# Exploring a minibinder for a ferric nitrobindin-like protein

The target is a bacterial ferric nitrobindin-like protein.

Target sequence: MSENSTPNNPVVPGAGADGPSLSDSASISGSDAVNLAAEQSKSTAHRNIPGLGDLPIPDDTANLREGPNLHDGLLALLPLVGVWRGEGQADTAEDGQYAFGQQITFAHDGENYLSFESRMWKLDEEGNPTGVDQRESGFWRINLKDEIEFVCTHAGGVVEIYYGQPLNERAWQLESASTMVTATGPSTLGPGKRLYGLLPTNELGWVDERLVGDALKPRMSAQLTRVIG

Starting binder sequence: DVEESDSPEGRRFRRFARRLIEIALDFLDFLREETDNPELVDRLIDALQAALAANRGLARTARWVIDQIDDYNDDNPFFRLVKLALKMIR

Backbone model:
């Protein structure tokens, strides 16, 4: 019967009518608190670690219209700059066949390297996220002869070095020079190749091949849409 | 055998295969615009779409497409993306 009195209270004279934003603030504050928590969750370590602030060190950007200019040496990688999100399929020794979601970030800070971050999550048969999958971080470099170097680590205990090249303005091929696995990492993960391709519809496709026995076998493939950049 | 069965295993296989074929079709749609042989690409697309519609012969059709791409032997990297995605279907 008095459930309606749960929401609010009065009370603020005059300005309160205009300020029912307190109630709205409580609702918005609840929603804002969730949004802030989500943001802080994404950067909890960042919140406890001072930002770069006024240092002469620009932040990374995945948006070519913001921040410093992309370094001239990275022009062959320019189409990759952005945040990409989508889905893929995996067939791994550890987990068999499964669907995953993925977000890739290619960002820069104006220096002569391109940062790379990949976050993946498993999907069930209905396409709903069910948990964390692989996570990868590293840097793409390229020299004046268009030779790519990619150094990366996987949260699961893998360190890799790739060499490669652009195949054209929309495709980049990598081949691992070294794939090393920690004692607790995925012991069956071999060296391999990756191929990235940019479709005219602002989609990024890629396939990862790994050596299994004497043959390269595709292990993961995904298609992502540009969401920033 | 299993790929055509009504078992849970058969249904899981076909779901996996269909998702990979959809990825491959996106790459082929792009290739249609760039290739010197759009008639081949249209045939590959038609075959994969027919297999999706029937929900049968998914692996066999994927292997046929891979063979056609190998026979064509073009250097466009999107043909390789198609082939590698389809090779995940066993």

All structures here were computed, and every effect on binding was inferred from those models rather than measured.

## Round 1: Arg19 to Ala and Met88 to Gln

As a result of changing Arg19 to Ala and Met88 to Gln, predicted affinity fell below that of the reference, the best design so far. Arg19, in the binder's first helix, had rested against target Gln89 and hydrogen-bonded to the backbone of Glu125. Met88, in the fourth helix, had nestled among target Ala90, Pro218, Arg219, Met220 and Ser221.

The variant could not be placed reliably on the target. Losing arginine's reach or putting a polar amide in methionine's place could each have been responsible. Neither substitution was kept.

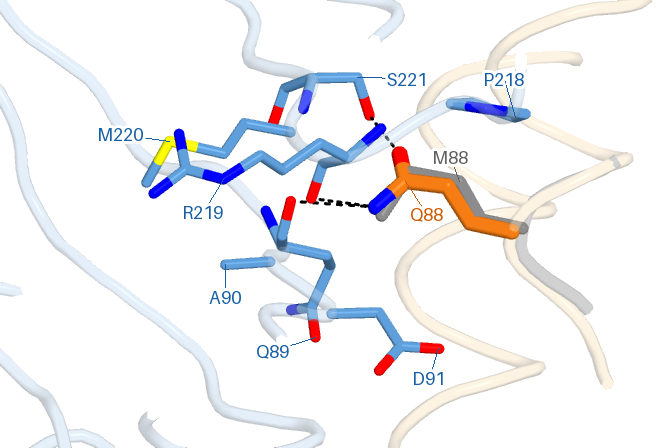
Met88 to Gln near target Ala90 and Pro218 through Ser221, with the old side chain in gray, the new one in orange and target residues in blue. In every panel, a dashed line is a polar contact in that particular model; the discussion ignores those that don't recur across predictions.

## Round 2: Met88 to Ala

Compared with the reference, the binder carrying Met88 to Ala showed a large loss of predicted affinity, and no trustworthy binding arrangement emerged. Methionine's long, flexible, nonpolar side chain can mold itself to an uneven surface. Alanine's methyl group probably left the space between target Ala90 and the Pro218 to Ser221 stretch unfilled. Met88 stayed.

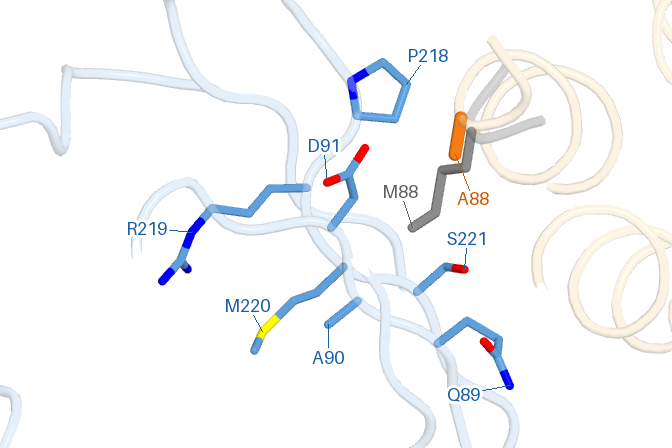
Met88 to Ala beside target Ala90, Pro218, Arg219, Met220 and Ser221.

## Round 3: Arg12 to Glu and Glu34 to Tyr

With Arg12 changed to Glu and Glu34 to Tyr, the modelled association seemed to deteriorate sharply. Both positions lie in the first helix, where Arg12 had only grazed target Glu125 and Glu34 had made no consistent contact.

The variant's placement was uncertain, and such sparse contacts hardly explain so large a drop. Repulsion between the new Glu12 and target Glu125 was one possibility, though the tyrosine may also have mattered. Both were discarded.

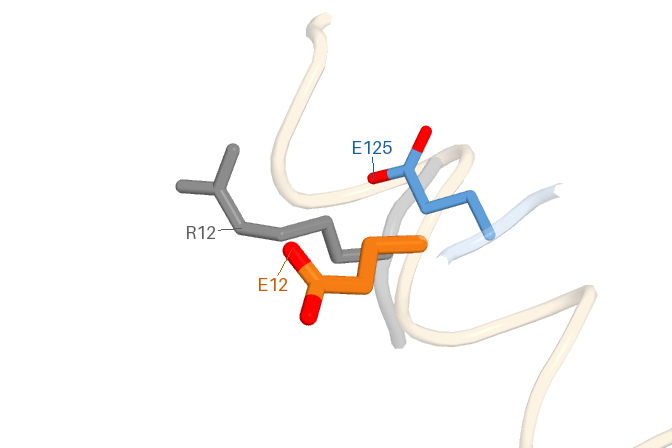
Arg12 to Glu near target Glu125.

## Round 4: Phe30 to Leu

Changing Phe30 to Leu lowered the predicted affinity. This first-helix ring had lain against target Leu199 and Pro200, and with leucine the model found no dependable fit. Leucine is also hydrophobic, so the loss suggested that size or shape mattered: a flat aromatic face can cover a proline ring more fully than a branched chain can. Phe30 was retained.

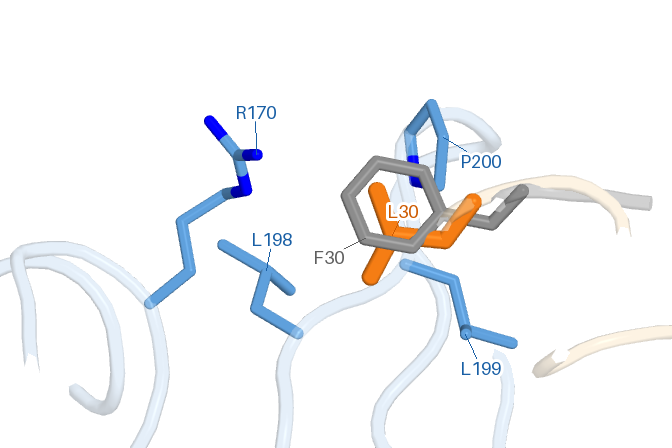
Phe30 to Leu beside target Arg170, Leu198, Leu199 and Pro200.

## Round 5: Asp26 to Ser and Asn73 to Asp

Relative to the reference, the binder carrying Asp26 to Ser and Asn73 to Asp showed a large gain in predicted affinity. Asp26, in the first helix, had hydrogen-bonded to target Gln223 while sitting close to the like charge of target Glu203. Serine preserved the bond without the charge, plausibly relieving repulsion.

Position 73, in a binder loop, had no persistent contact before or after, while binder Phe78 gained one with target Arg170. Serine offered the more visible explanation, but the substitutions were not tested apart. Both entered the new reference.

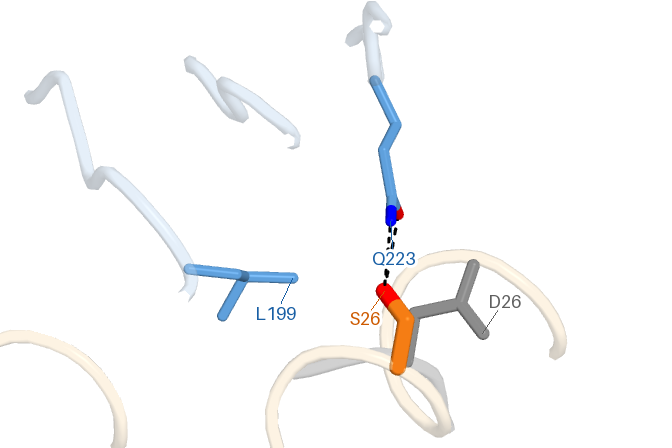
Asp26 to Ser near target Leu199 and Gln223.

## Round 6: Arg90 to Asp

With Arg90 changed to Asp, the association was predicted to weaken greatly. The binder's last residue had formed a salt bridge with target Asp91, whereas aspartate held no lasting contact. Binder Phe78 also lost touch with target Arg170. Replacing a long, positive side chain with a short, negative one probably turned attraction into repulsion, and Arg90 stayed.

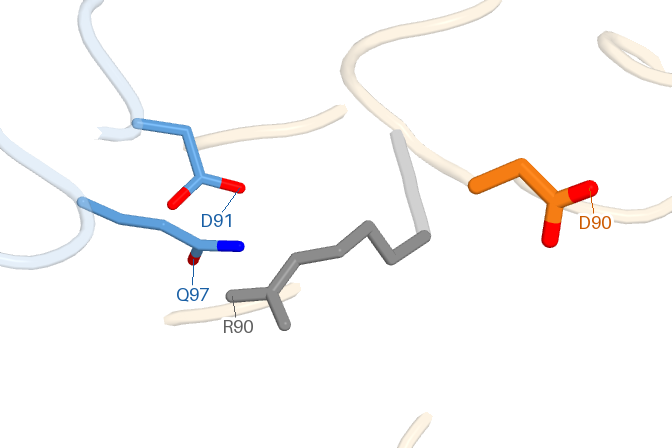
Arg90 to Asp near target Asp91 and Gln97.

## Round 7: Arg15 to Asp and Phe16 to Asp

After Arg15 and Phe16 were both changed to Asp, computed affinity dropped steeply. In the first helix, Arg15 had made a salt bridge with target Glu125, and Phe16 had leaned on target Gln89 and Gln97.

The variant had no convincing position on the target. Two short acidic side chains probably gave up both the charge pairing and the surface coverage, though their shares of the loss could not be separated. Neither was carried forward.

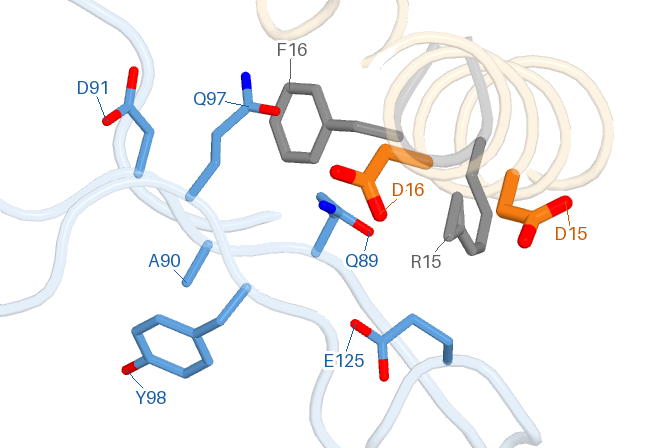
Arg15 to Asp and Phe16 to Asp near target Gln89, Gln97 and Glu125.

## Round 8: Pro77 to Arg and Arg90 to Gln

Against the reference, the binder carrying Pro77 to Arg and Arg90 to Gln showed a large loss of expected affinity. Pro77, in the fourth helix, had sat against target Leu167 and Ala171, and Arg90 had paired with target Asp91.

The binder now adopted a different orientation. Arg77 took over the salt bridge to Asp91 but lay near the target's positive Lys217, while Gln90 merely brushed target Pro200. The relocated salt bridge apparently did not make up for leaving the original arrangement, and both substitutions were dropped.

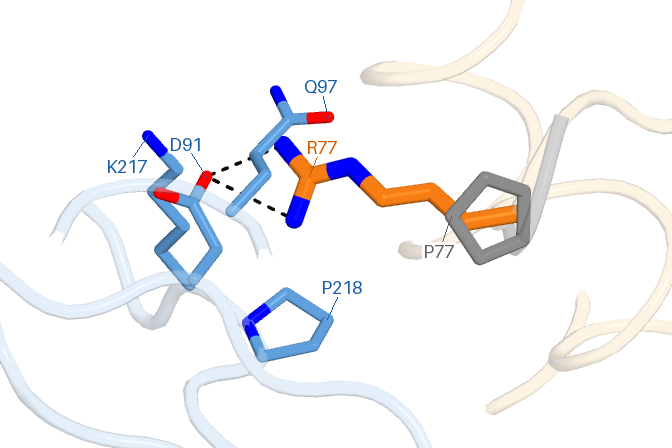
Pro77 to Arg near target Asp91, Gln97, Lys217 and Pro218, with the old binder laid onto the new pose.

## Round 9: Phe16 to Arg

With Phe16 changed to Arg, the modelled association seemed to improve. Arginine kept the ring's contacts with target Gln89 and Gln97 and added hydrogen bonds to Gln89 and the backbone of Ala90. The backbone of binder Arg90 also gained a bond to Gln97.

This polar patch appeared to suit a long side chain that could both cover it and donate hydrogen bonds. Arg16 joined the reference.

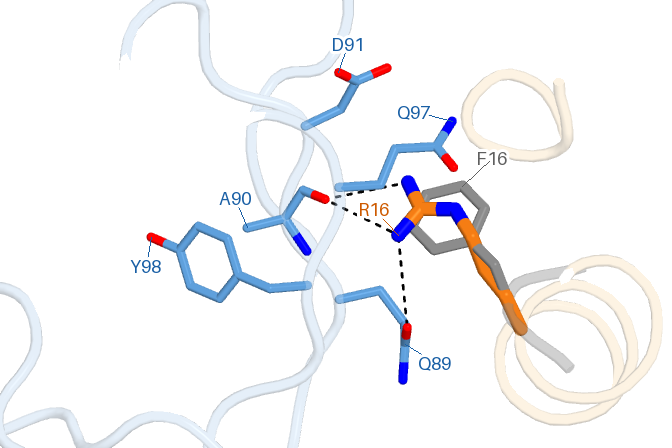
Phe16 to Arg beside target Gln89, Ala90 and Gln97.

## Round 10: Ile23 to Gln

As a result of changing Ile23 to Gln, predicted affinity rose. The first-helix isoleucine had scarcely reached target Ser221 and Gln223. Glutamine settled against Ala222 and Gln223, hydrogen-bonding to Ser221 and the backbone of Ala222.

Its longer reach and amide tip probably satisfied polar groups on this strand that isoleucine could not. Although binder Leu81 lost contact with target Val207, this design became the reference.

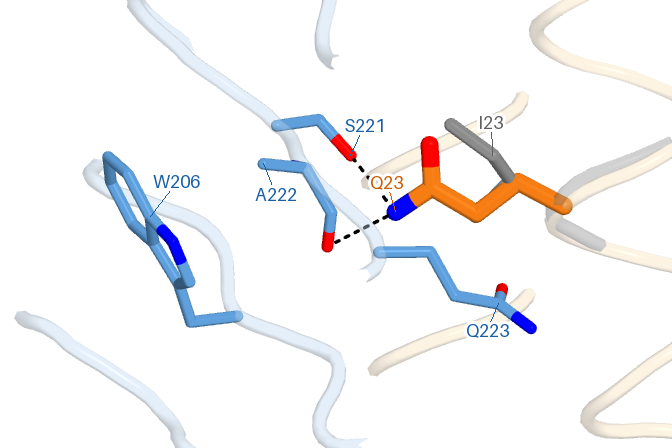
Ile23 to Gln beside target Ser221, Ala222 and Gln223.

## Round 11: Phe30 to Ile and Phe78 to Tyr

In comparison with the reference, the binder carrying Phe30 to Ile and Phe78 to Tyr lost predicted affinity. Ile30 touched the same target residues as the ring had: Arg170, Leu199 and Pro200. In the fourth helix, Tyr78 remained against target Gly197 through Leu199 and traded nonpolar contact with Arg170 for hydrogen bonds to the backbones of Arg170 and Leu198.

Binder Glu34 gained a salt bridge to Arg170 and Leu81 regained target Val207, while Arg90 lost a backbone hydrogen bond to target Pro218. These contacts did not clearly explain the decline. The earlier leucine result cast suspicion on removing the ring at position 30, but burying tyrosine's hydroxyl might also have been costly. Both phenylalanines stayed.

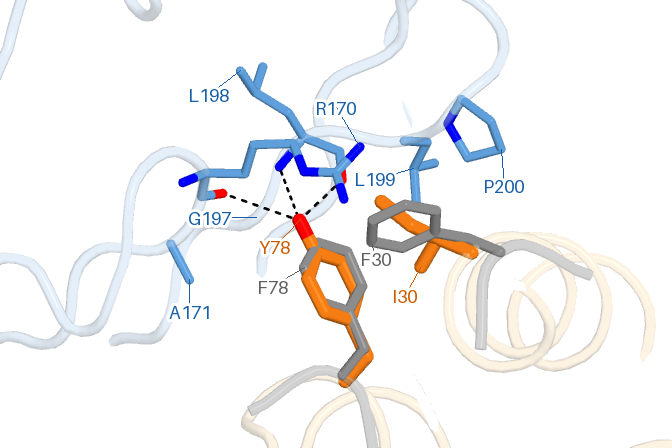
Phe30 to Ile and Phe78 to Tyr beside target Arg170 and Gly197 through Pro200.

## Round 12: Arg12 to His and Leu81 to Trp

With Arg12 changed to His and Leu81 to Trp, the computed association worsened markedly. Arg12 had by now formed a salt bridge with target Glu125, which histidine replaced with a hydrogen bond. Leu81, in the fourth helix, had touched target Leu195 and Trp206. Tryptophan left Trp206 and spread across Leu195, Gly197, Leu199, Gly205 and Val207.

Binder Arg16 and Glu34 gained polar contacts, but Pro77 lost target Ala171, and Phe78 lost Arg170 and Gly197. The bulky indole may have crowded its neighbors off the surface, and the lost charge pair may have added to the cost. Neither substitution was kept.

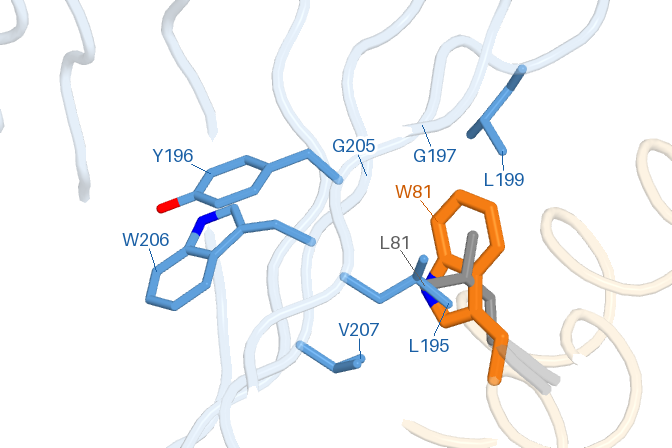
Leu81 to Trp among target Leu195, Gly197, Leu199, Gly205, Trp206 and Val207.

## Round 13: Pro77 to Arg

Changing Pro77 to Arg on its own cut predicted affinity heavily. Proline had fitted against target Leu167, Ala171 and Leu195, and the variant yielded no credible complex. A long, charged side chain probably suited this nonpolar patch poorly, and proline's rigidity may also have helped shape the helix. This substitution could therefore have been enough to cause the loss in round 8. Pro77 stayed.

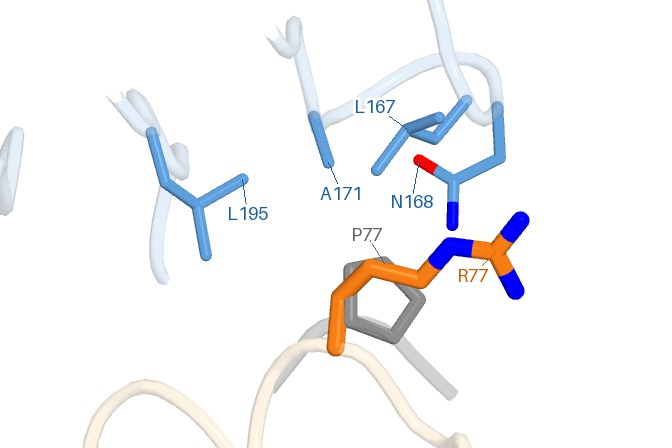
Pro77 to Arg beside target Leu167, Ala171 and Leu195.

## Round 14: Arg16 to Ile

Compared with the reference, the binder carrying Arg16 to Ile showed a loss of modelled affinity. Arginine had lain along target Gln89 and Gln97 and bonded to the backbone of Ala90, whereas isoleucine only skimmed the glutamines.

Binder Arg12 and the Arg90 side chain found new bonds to target Gln97, but Arg90 lost its earlier backbone-mediated bonds to Gln97 and Pro218. Together with the phenylalanine and aspartate variants, this suggested that position 16 benefited from length and hydrogen-bond donors. Arg16 was retained.

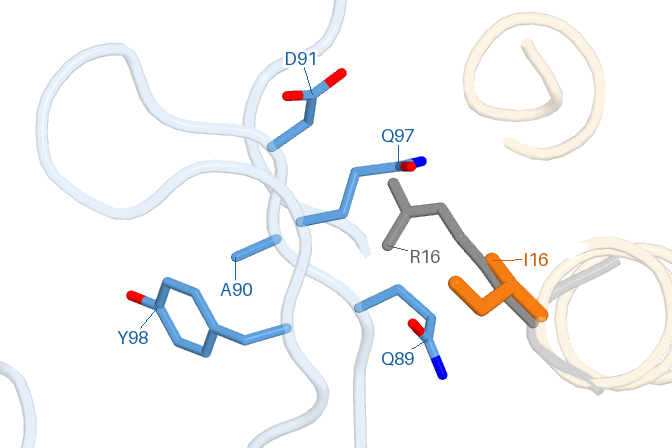
Arg16 to Ile near target Gln89, Ala90 and Gln97.

## Round 15: Ala85 to Leu

With Ala85 changed to Leu, the predicted association seemed to hold about steady. The fourth-helix alanine had been at the edge of contact with target Val207 and Ser221. Leucine pressed against Val207, and binder Leu81 regained that residue too.

However, binder Gln23 lost its bond to target Ser221 and its close fit against Ala222, while Met88 lost target Arg219. The gains and losses apparently canceled, and the reference was unchanged.

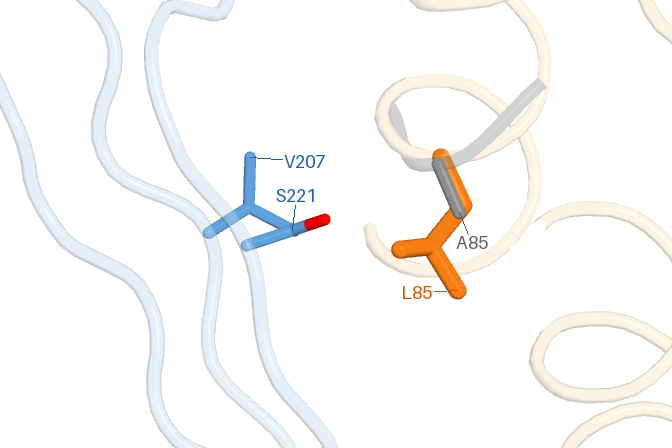
Ala85 to Leu near target Val207 and Ser221.

## What this target wants from a binder

The best design came from round 10. It carried Phe16 to Arg, Ile23 to Gln, Asp26 to Ser and Asn73 to Asp, and was predicted to bind far better than the start, with a confidently modelled interface.

Final binder sequence: DVEESDSPEGRRFRRRARRLIEQALSFLDFLREETDNPELVDRLIDALQAALAANRGLARTARWVIDQIDDYDDDNPFFRLVKLALKMIR

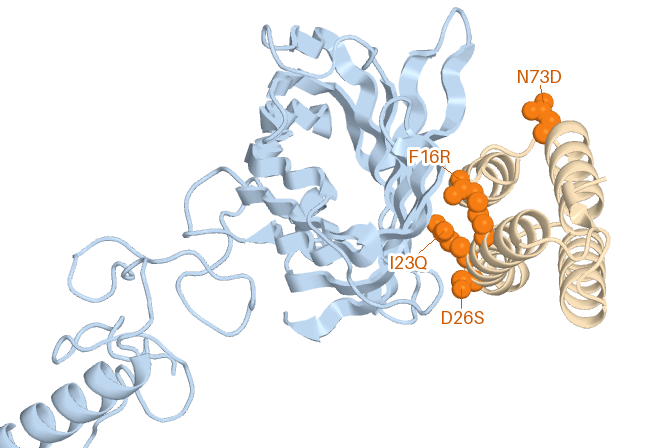
The final complex, with the target in pale blue, the binder in pale orange and side chains that differ from the start as orange spheres.

The predictions favored well-fitted nonpolar side chains across the target's strands: aromatic Phe30 over target Leu199 and Pro200, compact Pro77 against Leu167, Ala171 and Leu195, and long, flexible Met88 between Ala90 and the Pro218 to Ser221 stretch. Binder Phe27, Phe78, Leu81 and Leu84 completed this surface, though none was varied alone.

At polar sites, the models preferred hydrogen-bonding side chains that could reach their partners: Arg16 for target Gln89, Ala90 and Gln97, and Gln23 for Ser221 and Ala222. The best design also had neutral Ser26 at target Gln223, and arginines facing acidic groups: binder Arg12 and Arg15 at Glu125, Arg19 at Glu87, and Arg90 at Asp91.

The predictions argued against shrinking Met88, removing the ring at position 30, or putting arginine at 77, isoleucine at 16 or aspartate at 90. Acidic residues facing target Glu125 and tryptophan at binder position 81 also looked unfavorable, although they were tested only in pairs of substitutions. Extra bulk, as at position 85, brought no predicted benefit when neighboring contacts were lost in exchange.